Reshaping an antibody against a TusA family sulfurtransferase

The target was a sulfurtransferase TusA family protein from a Pseudomonadota bacterium.

Target sequence: MARTERAAQTLDMKGMNCPMPLIWARNMMEIMEPGESIEVLATDPGTIRDFKVYAKSAGHELVNWSETRGLITILLKKGAA

Starting antibody Fv, with heavy (H:) and light (L:) chains each numbered sequentially: VH: QVQLVQSGAEVKKPGSSVKVSCKASGGKISNLVLSWVRQAPGQGLEWMGWIFAILGTTNYAQKFQGRVIITADESSNTAYMELNSLKSEDTAVYYCAKNEKGFRISPGGTSDIIFGIWGQGTMVTVSS VL: DIVLTQTPLSLPVSLGDQASISCRSSQSLLDSNGNNYLHWYLQKPGQSPKLLIYKASNRYSGVPDRFSGSGSGTDFTLKISRVEAEDLGVYFCSQGLYTAPVTFGAGTKLELK

Predicted complex (target, then binder):
Amino acid sequence: MARTERAAQTLDMKGMNCPMPLIWARNMMEIMEPGESIEVLATDPGTIRDFKVYAKSAGHELVNWSETRGLITILLKKGAA
Amino acid sequence: QVQLVQSGAEVKKPGSSVKVSCKASGGKISNLVLSWVRQAPGQGLEWMGWIFAILGTTNYAQKFQGRVIITADESSNTAYMELNSLKSEDTAVYYCAKNEKGFRISPGGTSDIIFGIWGQGTMVTVSS
Amino acid sequence: DIVLTQTPLSLPVSLGDQASISCRSSQSLLDSNGNNYLHWYLQKPGQSPKLLIYKASNRYSGVPDRFSGSGSGTDFTLKISRVEAEDLGVYFCSQGLYTAPVTFGAGTKLELK
């Protein structure tokens, strides 16, 4: 399940409630090139579902995610669309 | 390759304000984490704050909180640093500097900071 | 705030000398990933600072291999194996640890005897 792909940027959204992690990630995706990845750190439990929905609807790839002791880590890759 | 070109030298009176510009080429200003750093004559370097316009976020060093305003204008591809209520100790060369890629950034205003590209500097002299 | 203490503050040299500049941090600059967020800049007379070494030991693009950085945690060193005229100026260490405000050392002036 774990991947070795590394993000070009990291958004530290710990302590931010939904939908702030998604809003910030969406804004970053606008300036990224297809195939580039961003790492998002979060603590709001709803973040994983938000990013799953966003990746599918926007045509991005949710490469990997984890949740350990309340820390959520998401690796999101910009799609071609 | 990003280049940063700053506005010219300024002479100001105590109590006034200065607004220094930093124009980017070879990249969009809104896509940069851009800091302002100053250097008083014969002194070391002092970080003032940064802006990351694509995320609508700024961070100011506590010393300058309330006196400094950092902004960016996408249409002119230019960032600005405005310092208010000037005193003689604000006499310095003011630099804009671009952070290197691979940084971490937060809404709380912390970021990994490595200054790879610097503007040429703007001398601001505050005297009566 | 993290205080960076550079020694010496002035370093007189002859061309071709080896030079060594120390930077000591009031707290560890080693992050959980094993990176030391200590960077070195050179400011030549009349110029803006330029990045030489980032994350303690990595040479920035275009920096000659006579420059090397070492150290970990709180103690860091910049070395120049053979000083050239273009190396003269003021050297600053800086920390960019993501949890602290950026701070700089006071500088070390590398100058001819």

All structures and binding outcomes here were predicted by computer, not measured.

The first step changed H:Phe52 to Leu and H:Ile54 to Leu, both in CDR-H2. Predicted affinity decreased. Neither the starting antibody nor the variant settled into a reliable pose, so contacts offered no explanation.

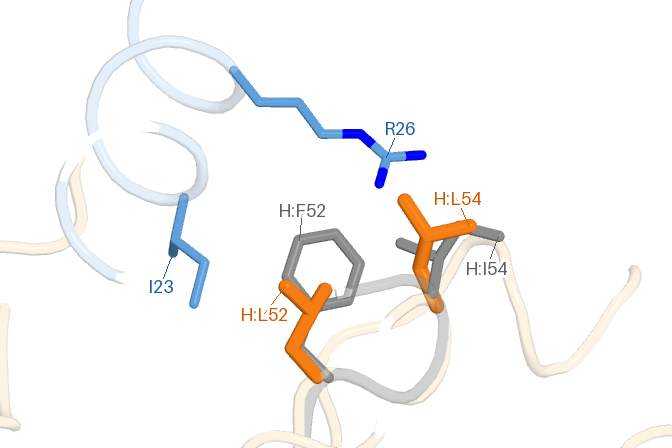
H:Phe52 to Leu and H:Ile54 to Leu near target Ile23 and Arg26, with the old binder overlaid on the new pose (old side chains gray, new orange, target blue). Here and below, any dashes link polar atoms that lie close in one sampled model; the text goes by what most predictions agree on, which may be fewer bonds.

Next came H:Ser30 to Arg in CDR-H1, with H:Phe103 to Tyr and H:Ile105 to Leu in CDR-H3. Predicted affinity increased, and this became the parent, the design on which further mutations were made. A defined pose emerged, with H:Arg30 forming a salt bridge to target Glu30 (unprefixed residues belong to the target). H:Tyr103 lay against Gln9 and H:Leu105 against Leu11, while their backbones hydrogen bonded to a target strand, both at Thr10 and H:Leu105 also at Asp12. No single mutation could be credited.

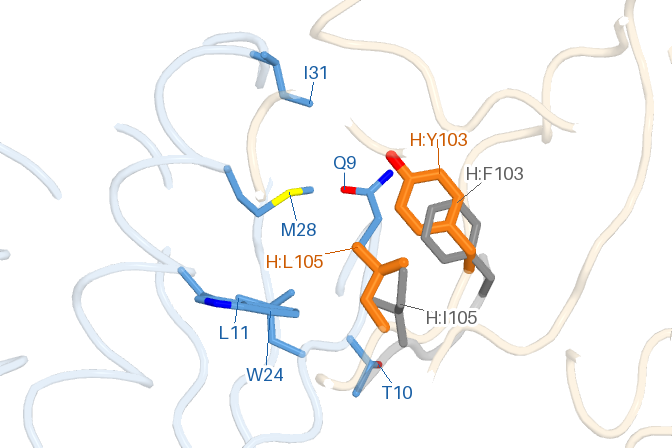
H:Phe103 to Tyr and H:Ile105 to Leu, with target Gln9, Thr10 and Leu11.

Changing H:Asn31 to Lys in CDR-H1, H:Tyr103 to Arg and H:Arg104 to Gly was expected to hurt badly. In the parent, H:Asn31 touched Ile31, H:Tyr103 met the strand, and H:Arg104 formed a salt bridge with Asp12, despite the nearby positive charge of Lys14. The variant had no dependable pose, perhaps because neighboring CDR-H3 anchors were replaced together.

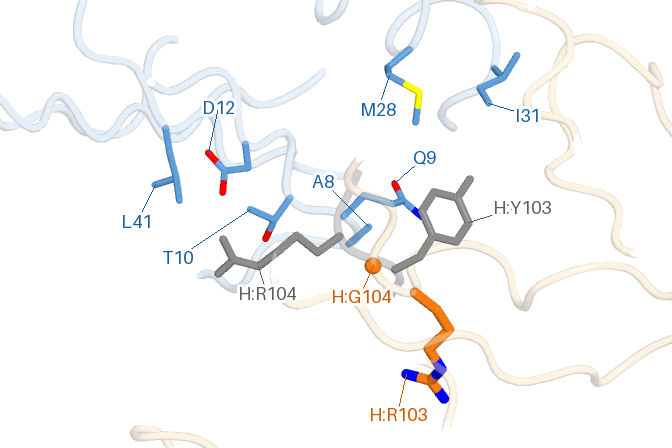
H:Tyr103 to Arg and H:Arg104 to Gly, overlaid on the parent's pose near target Gln9, Thr10 and Asp12.

Back in CDR-H2, H:Leu55 to Phe and H:Thr57 to Met were expected to enhance affinity, and both were carried forward. The old residues had each touched Trp24 on a target helix. H:Met57 kept that contact, while H:Phe55 also reached Asn27 and Met28. H:Leu105 gained Trp24, and H:Phe52 lost Met28. Fuller coverage of this largely nonpolar patch plausibly helped.

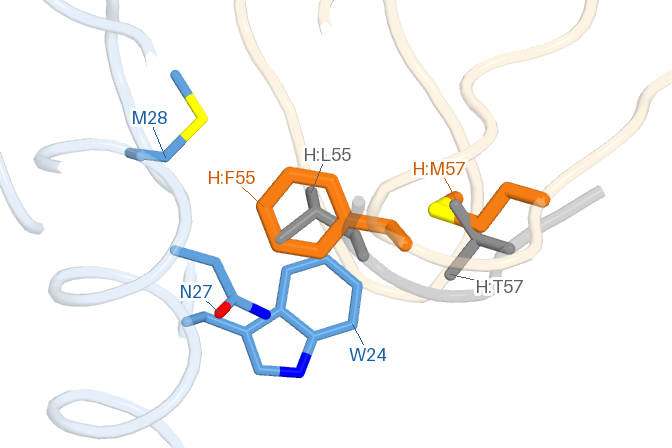
H:Leu55 to Phe and H:Thr57 to Met, with target Trp24, Asn27 and Met28.

With H:Phe55 to Tyr and H:Leu105 to Tyr, predicted affinity fell sharply. Both original side chains had rested on Trp24, and the variant could not be placed reliably. Added hydroxyls or extra bulk may have suited this greasy surface poorly.

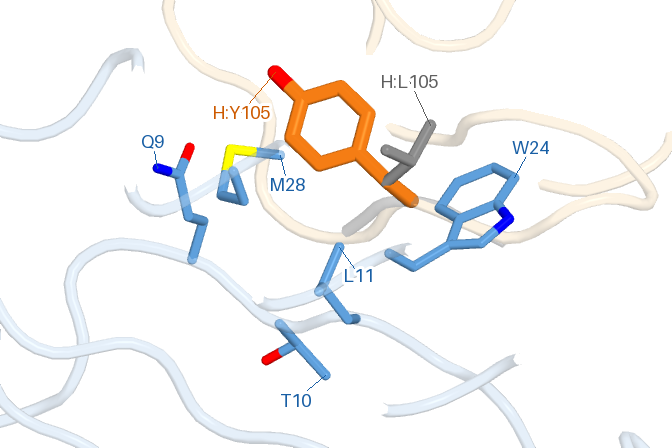
H:Leu105 to Tyr, with target Leu11, Trp24 and Met28.

A lone mutation, H:Phe55 to Gly, was expected to reduce affinity greatly. Glycine left no side chain to cover Trp24, Asn27 and Met28, and the pose became uncertain, suggesting that packing here anchored the complex.

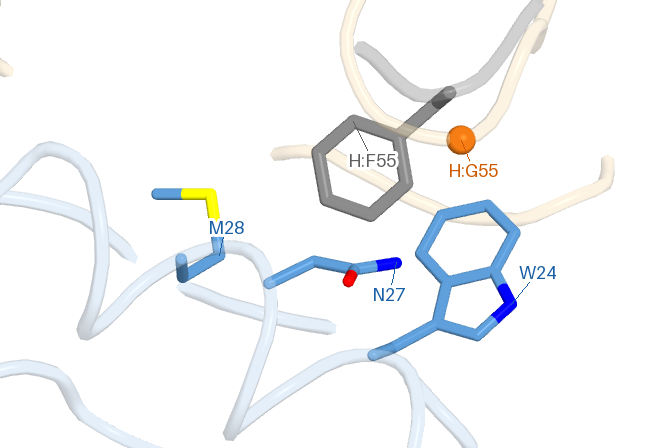
H:Phe55 to Gly, with target Trp24, Asn27 and Met28.

In CDR-H3, H:Tyr103 to Arg with H:Pro107 to Leu brought a large decrease in predicted affinity. The arginine kept the backbone bond to Thr10 but gave up Gln9 and Met28, and sat near Arg6, which probably repelled it. H:Leu107 retained proline's contacts with Met16 and Trp24 but not Met13. H:Gly102 lost its backbone bond to Ala8, though H:Leu105 picked up Met28.

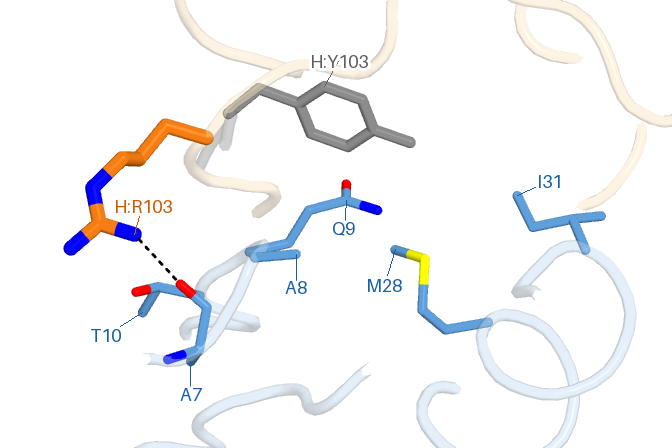
H:Tyr103 to Arg, with target Ala8, Gln9, Thr10 and Met28.

Pairing H:Leu105 to Phe with H:Pro107 to Leu was also expected to hurt severely, and no trustworthy pose remained. The leucine had sat against Leu11 and Trp24, and the proline against Met13, Met16 and Trp24. A bulkier ring may have crowded the site, or losing proline may have loosened the loop.

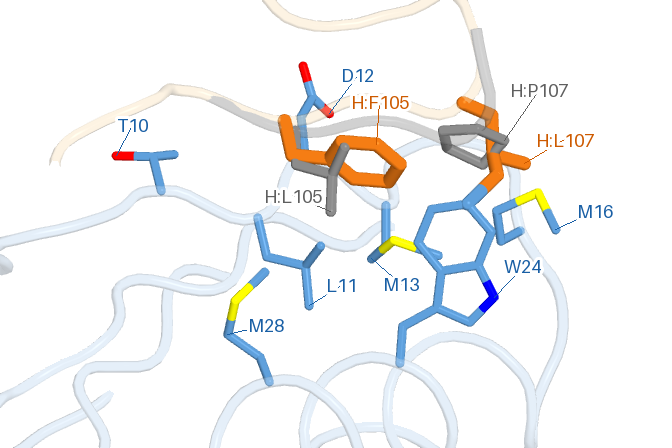
H:Leu105 to Phe and H:Pro107 to Leu, with target Leu11, Met13, Met16 and Trp24.

The next step tried H:Phe52 to Leu by itself, and predicted affinity was essentially unchanged. The contact with Ile31 disappeared, but H:Ile54 took it up, which may have compensated. The parent stayed.

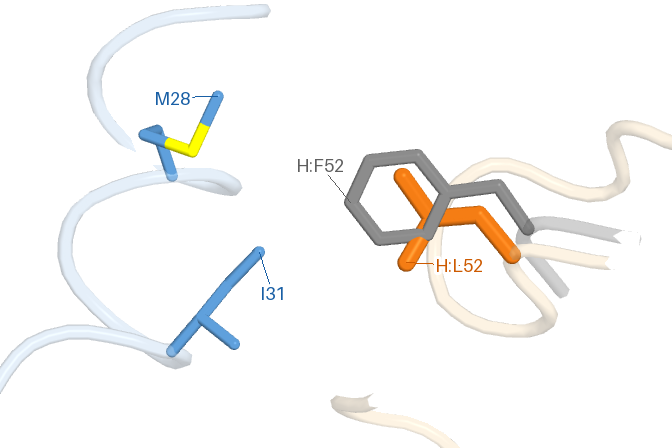
H:Phe52 to Leu, with target Met28 and Ile31.

When H:Ile54 to Leu was combined with H:Tyr103 to Leu, predicted affinity dropped steeply. The isoleucine had touched Asn27, and the tyrosine had spanned Gln9 on the strand and Met28 on the helix. Leucine may have been too short for that span, but without a firm pose either mutation could have been responsible.

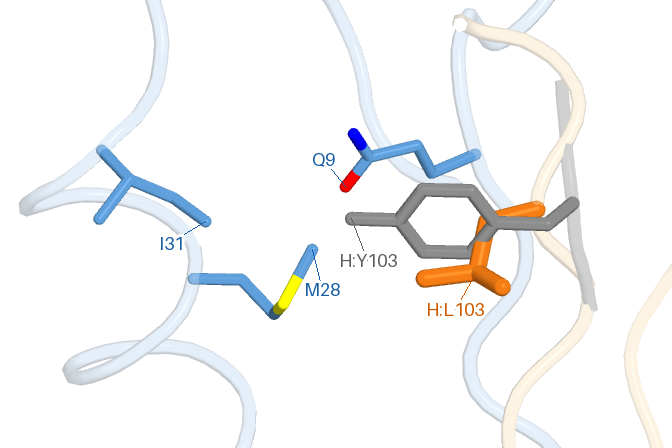
H:Tyr103 to Leu, with target Gln9, Met28 and Ile31.

H:Arg30 to Asn, together with H:Lys101 to Gly in CDR-H3, was expected to reduce affinity substantially. The arginine only grazed Glu30 in this parent, whereas the lysine formed a salt bridge with Glu36. Neither replacement held a steady contact, and the H:Gly102 bond to Ala8 vanished, although H:Leu105 gained Met28. Removing positive charges opposite glutamates was a likely cost.

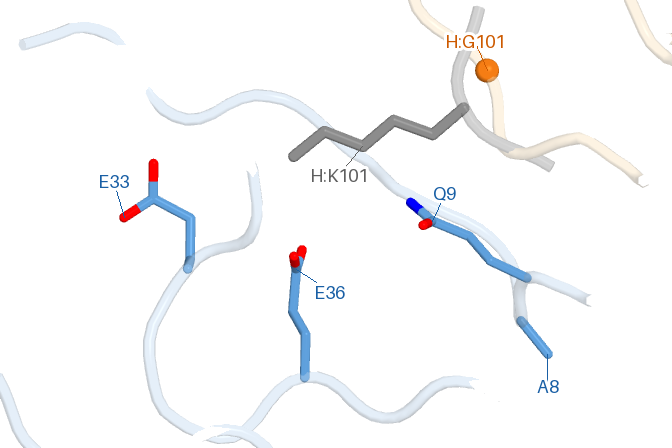
H:Lys101 to Gly, with target Ala8, Gln9, Glu33 and Glu36.

Changing H:Asn31 to Ser left predicted affinity about the same. Serine touched Ile31 as asparagine had, so either small polar residue seemed adequate. The asparagine was retained.

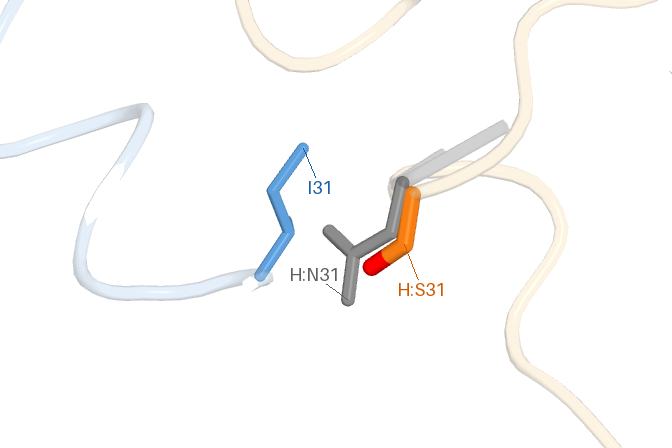
H:Asn31 to Ser, with target Ile31.

The combination of H:Gly102 to Ser, H:Tyr103 to Met and H:Leu105 to Phe was expected to hurt considerably. Serine lost the Ala8 bond and merely brushed Gln9, methionine lost Gln9 and Met28, and phenylalanine traded Leu11 and Trp24 for Met28. The backbone bonds to Thr10 and Asp12 survived, suggesting that they were not enough by themselves.

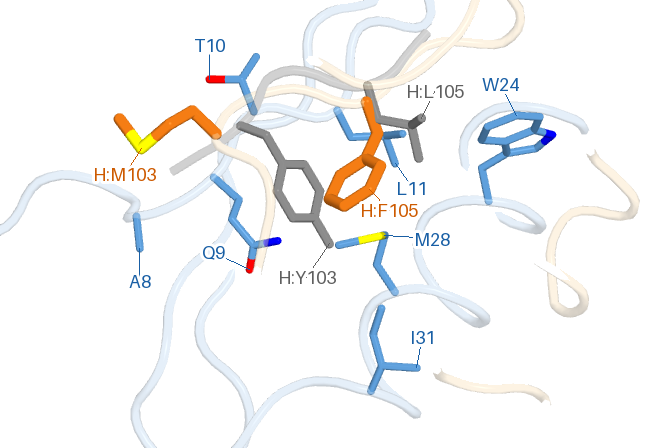
H:Tyr103 to Met and H:Leu105 to Phe, with target Gln9, Leu11, Trp24 and Met28.

Predicted affinity decreased markedly with H:Gly102 to Pro and H:Arg104 to Asp, and the pose was no longer defined. Proline, rigid and lacking an amide hydrogen, could have disrupted the backbone bond to Ala8. Aspartate removed a like charge near Lys14, but replaced the arginine lying on Thr10 and may have been repelled by Asp12.

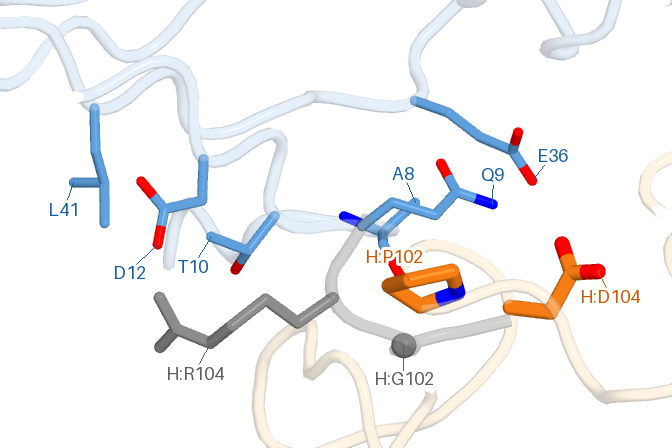
H:Gly102 to Pro and H:Arg104 to Asp, overlaid on the parent's pose near target Ala8, Thr10 and Asp12.

Another step changed H:Phe55 to Trp and H:Tyr103 to Leu, and was expected to reduce affinity heavily. No reliable pose was found. Tryptophan may have been too large for phenylalanine's place against Trp24, Asn27 and Met28, though losing the tyrosine ring could equally have explained the result.

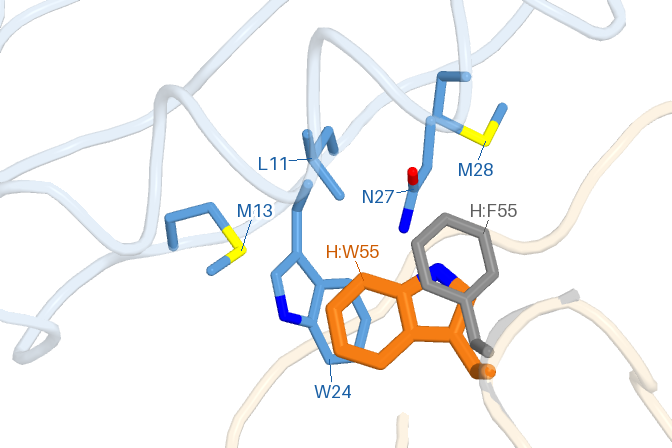
H:Phe55 to Trp, overlaid on the parent's pose near target Trp24, Asn27 and Met28.

Farther along CDR-H3, H:Thr110 to Ile was expected to help, and it gave the new parent. Neither residue touched the target consistently, so the contacts did not explain the gain.

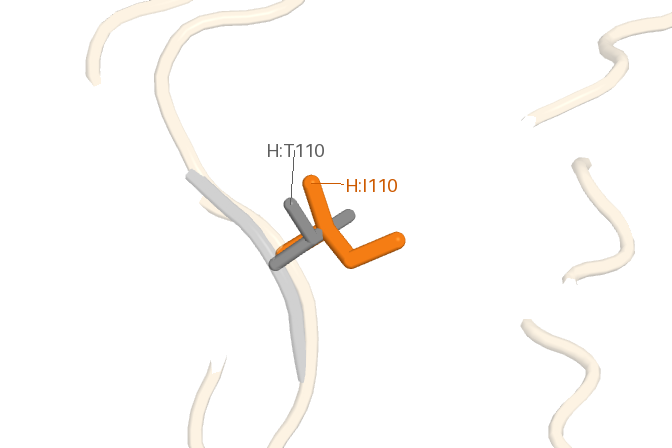
H:Thr110 to Ile, with no target residue close enough to draw.

With H:Phe55 to Gln, predicted affinity decreased. Glutamine still lay against Trp24 and Asn27, and added hydrogen bonds to Asn27 and the Trp24 backbone, but lost Met28. Meanwhile H:Phe52 and H:Leu105 reached Met28, H:Ile54 reached Glu30, and H:Lys101 left Gln9. The new polar bonds apparently did not repay the loss of the nonpolar ring.

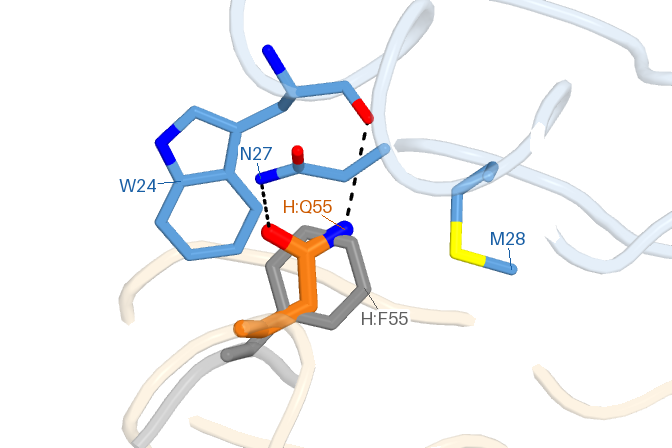
H:Phe55 to Gln, with target Trp24, Asn27 and Met28.

The best design overall therefore carried H:Ser30 to Arg, H:Leu55 to Phe, H:Thr57 to Met, H:Phe103 to Tyr, H:Ile105 to Leu and H:Thr110 to Ile. Its predicted affinity was far above that of the start, with a confidently modelled interface.

Its sequence: VH: QVQLVQSGAEVKKPGSSVKVSCKASGGKIRNLVLSWVRQAPGQGLEWMGWIFAIFGMTNYAQKFQGRVIITADESSNTAYMELNSLKSEDTAVYYCAKNEKGYRLSPGGISDIIFGIWGQGTMVTVSS VL: DIVLTQTPLSLPVSLGDQASISCRSSQSLLDSNGNNYLHWYLQKPGQSPKLLIYKASNRYSGVPDRFSGSGSGTDFTLKISRVEAEDLGVYFCSQGLYTAPVTFGAGTKLELK

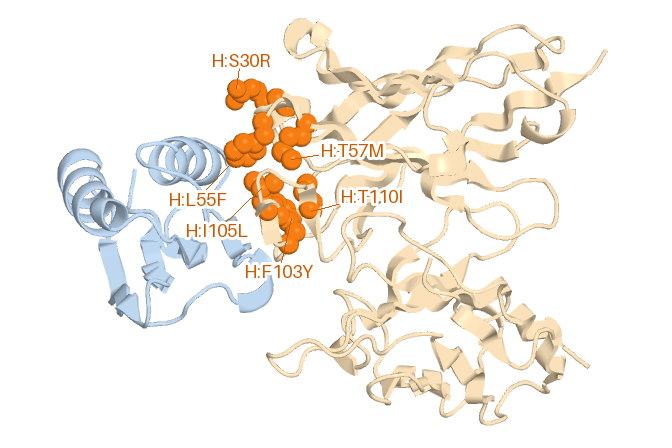
The whole final complex, with the target pale blue, the binder pale orange and side chains differing from the start as orange spheres.

For this target, the predictions favored a CDR-H3 whose backbone bonded to Ala8, Thr10 and Asp12, together with nonpolar cover around Trp24. That meant H:Gly102 beside Ala8, H:Tyr103 spanning Gln9 and Met28, H:Leu105 on Leu11 and Trp24, and H:Pro107 against Met13, Met16 and Trp24. On the helix they favored H:Phe55, the best-tested choice, accompanied by H:Met57. Positive side chains suited the acidic residues, with H:Arg30 facing Glu30, H:Lys101 facing Glu36 and H:Arg104 facing Asp12. H:Asn31 and H:Phe52 tolerated conservative changes, and H:Ile110 was preferred for reasons unseen.

The predictions argued against glycine or glutamine in place of H:Phe55. Less certainly, because these mutations came only in combinations, they also argued against larger rings there, aromatics in place of H:Leu105, nonaromatic replacements for H:Tyr103, changing H:Gly102 or H:Pro107, and removing the positive charges.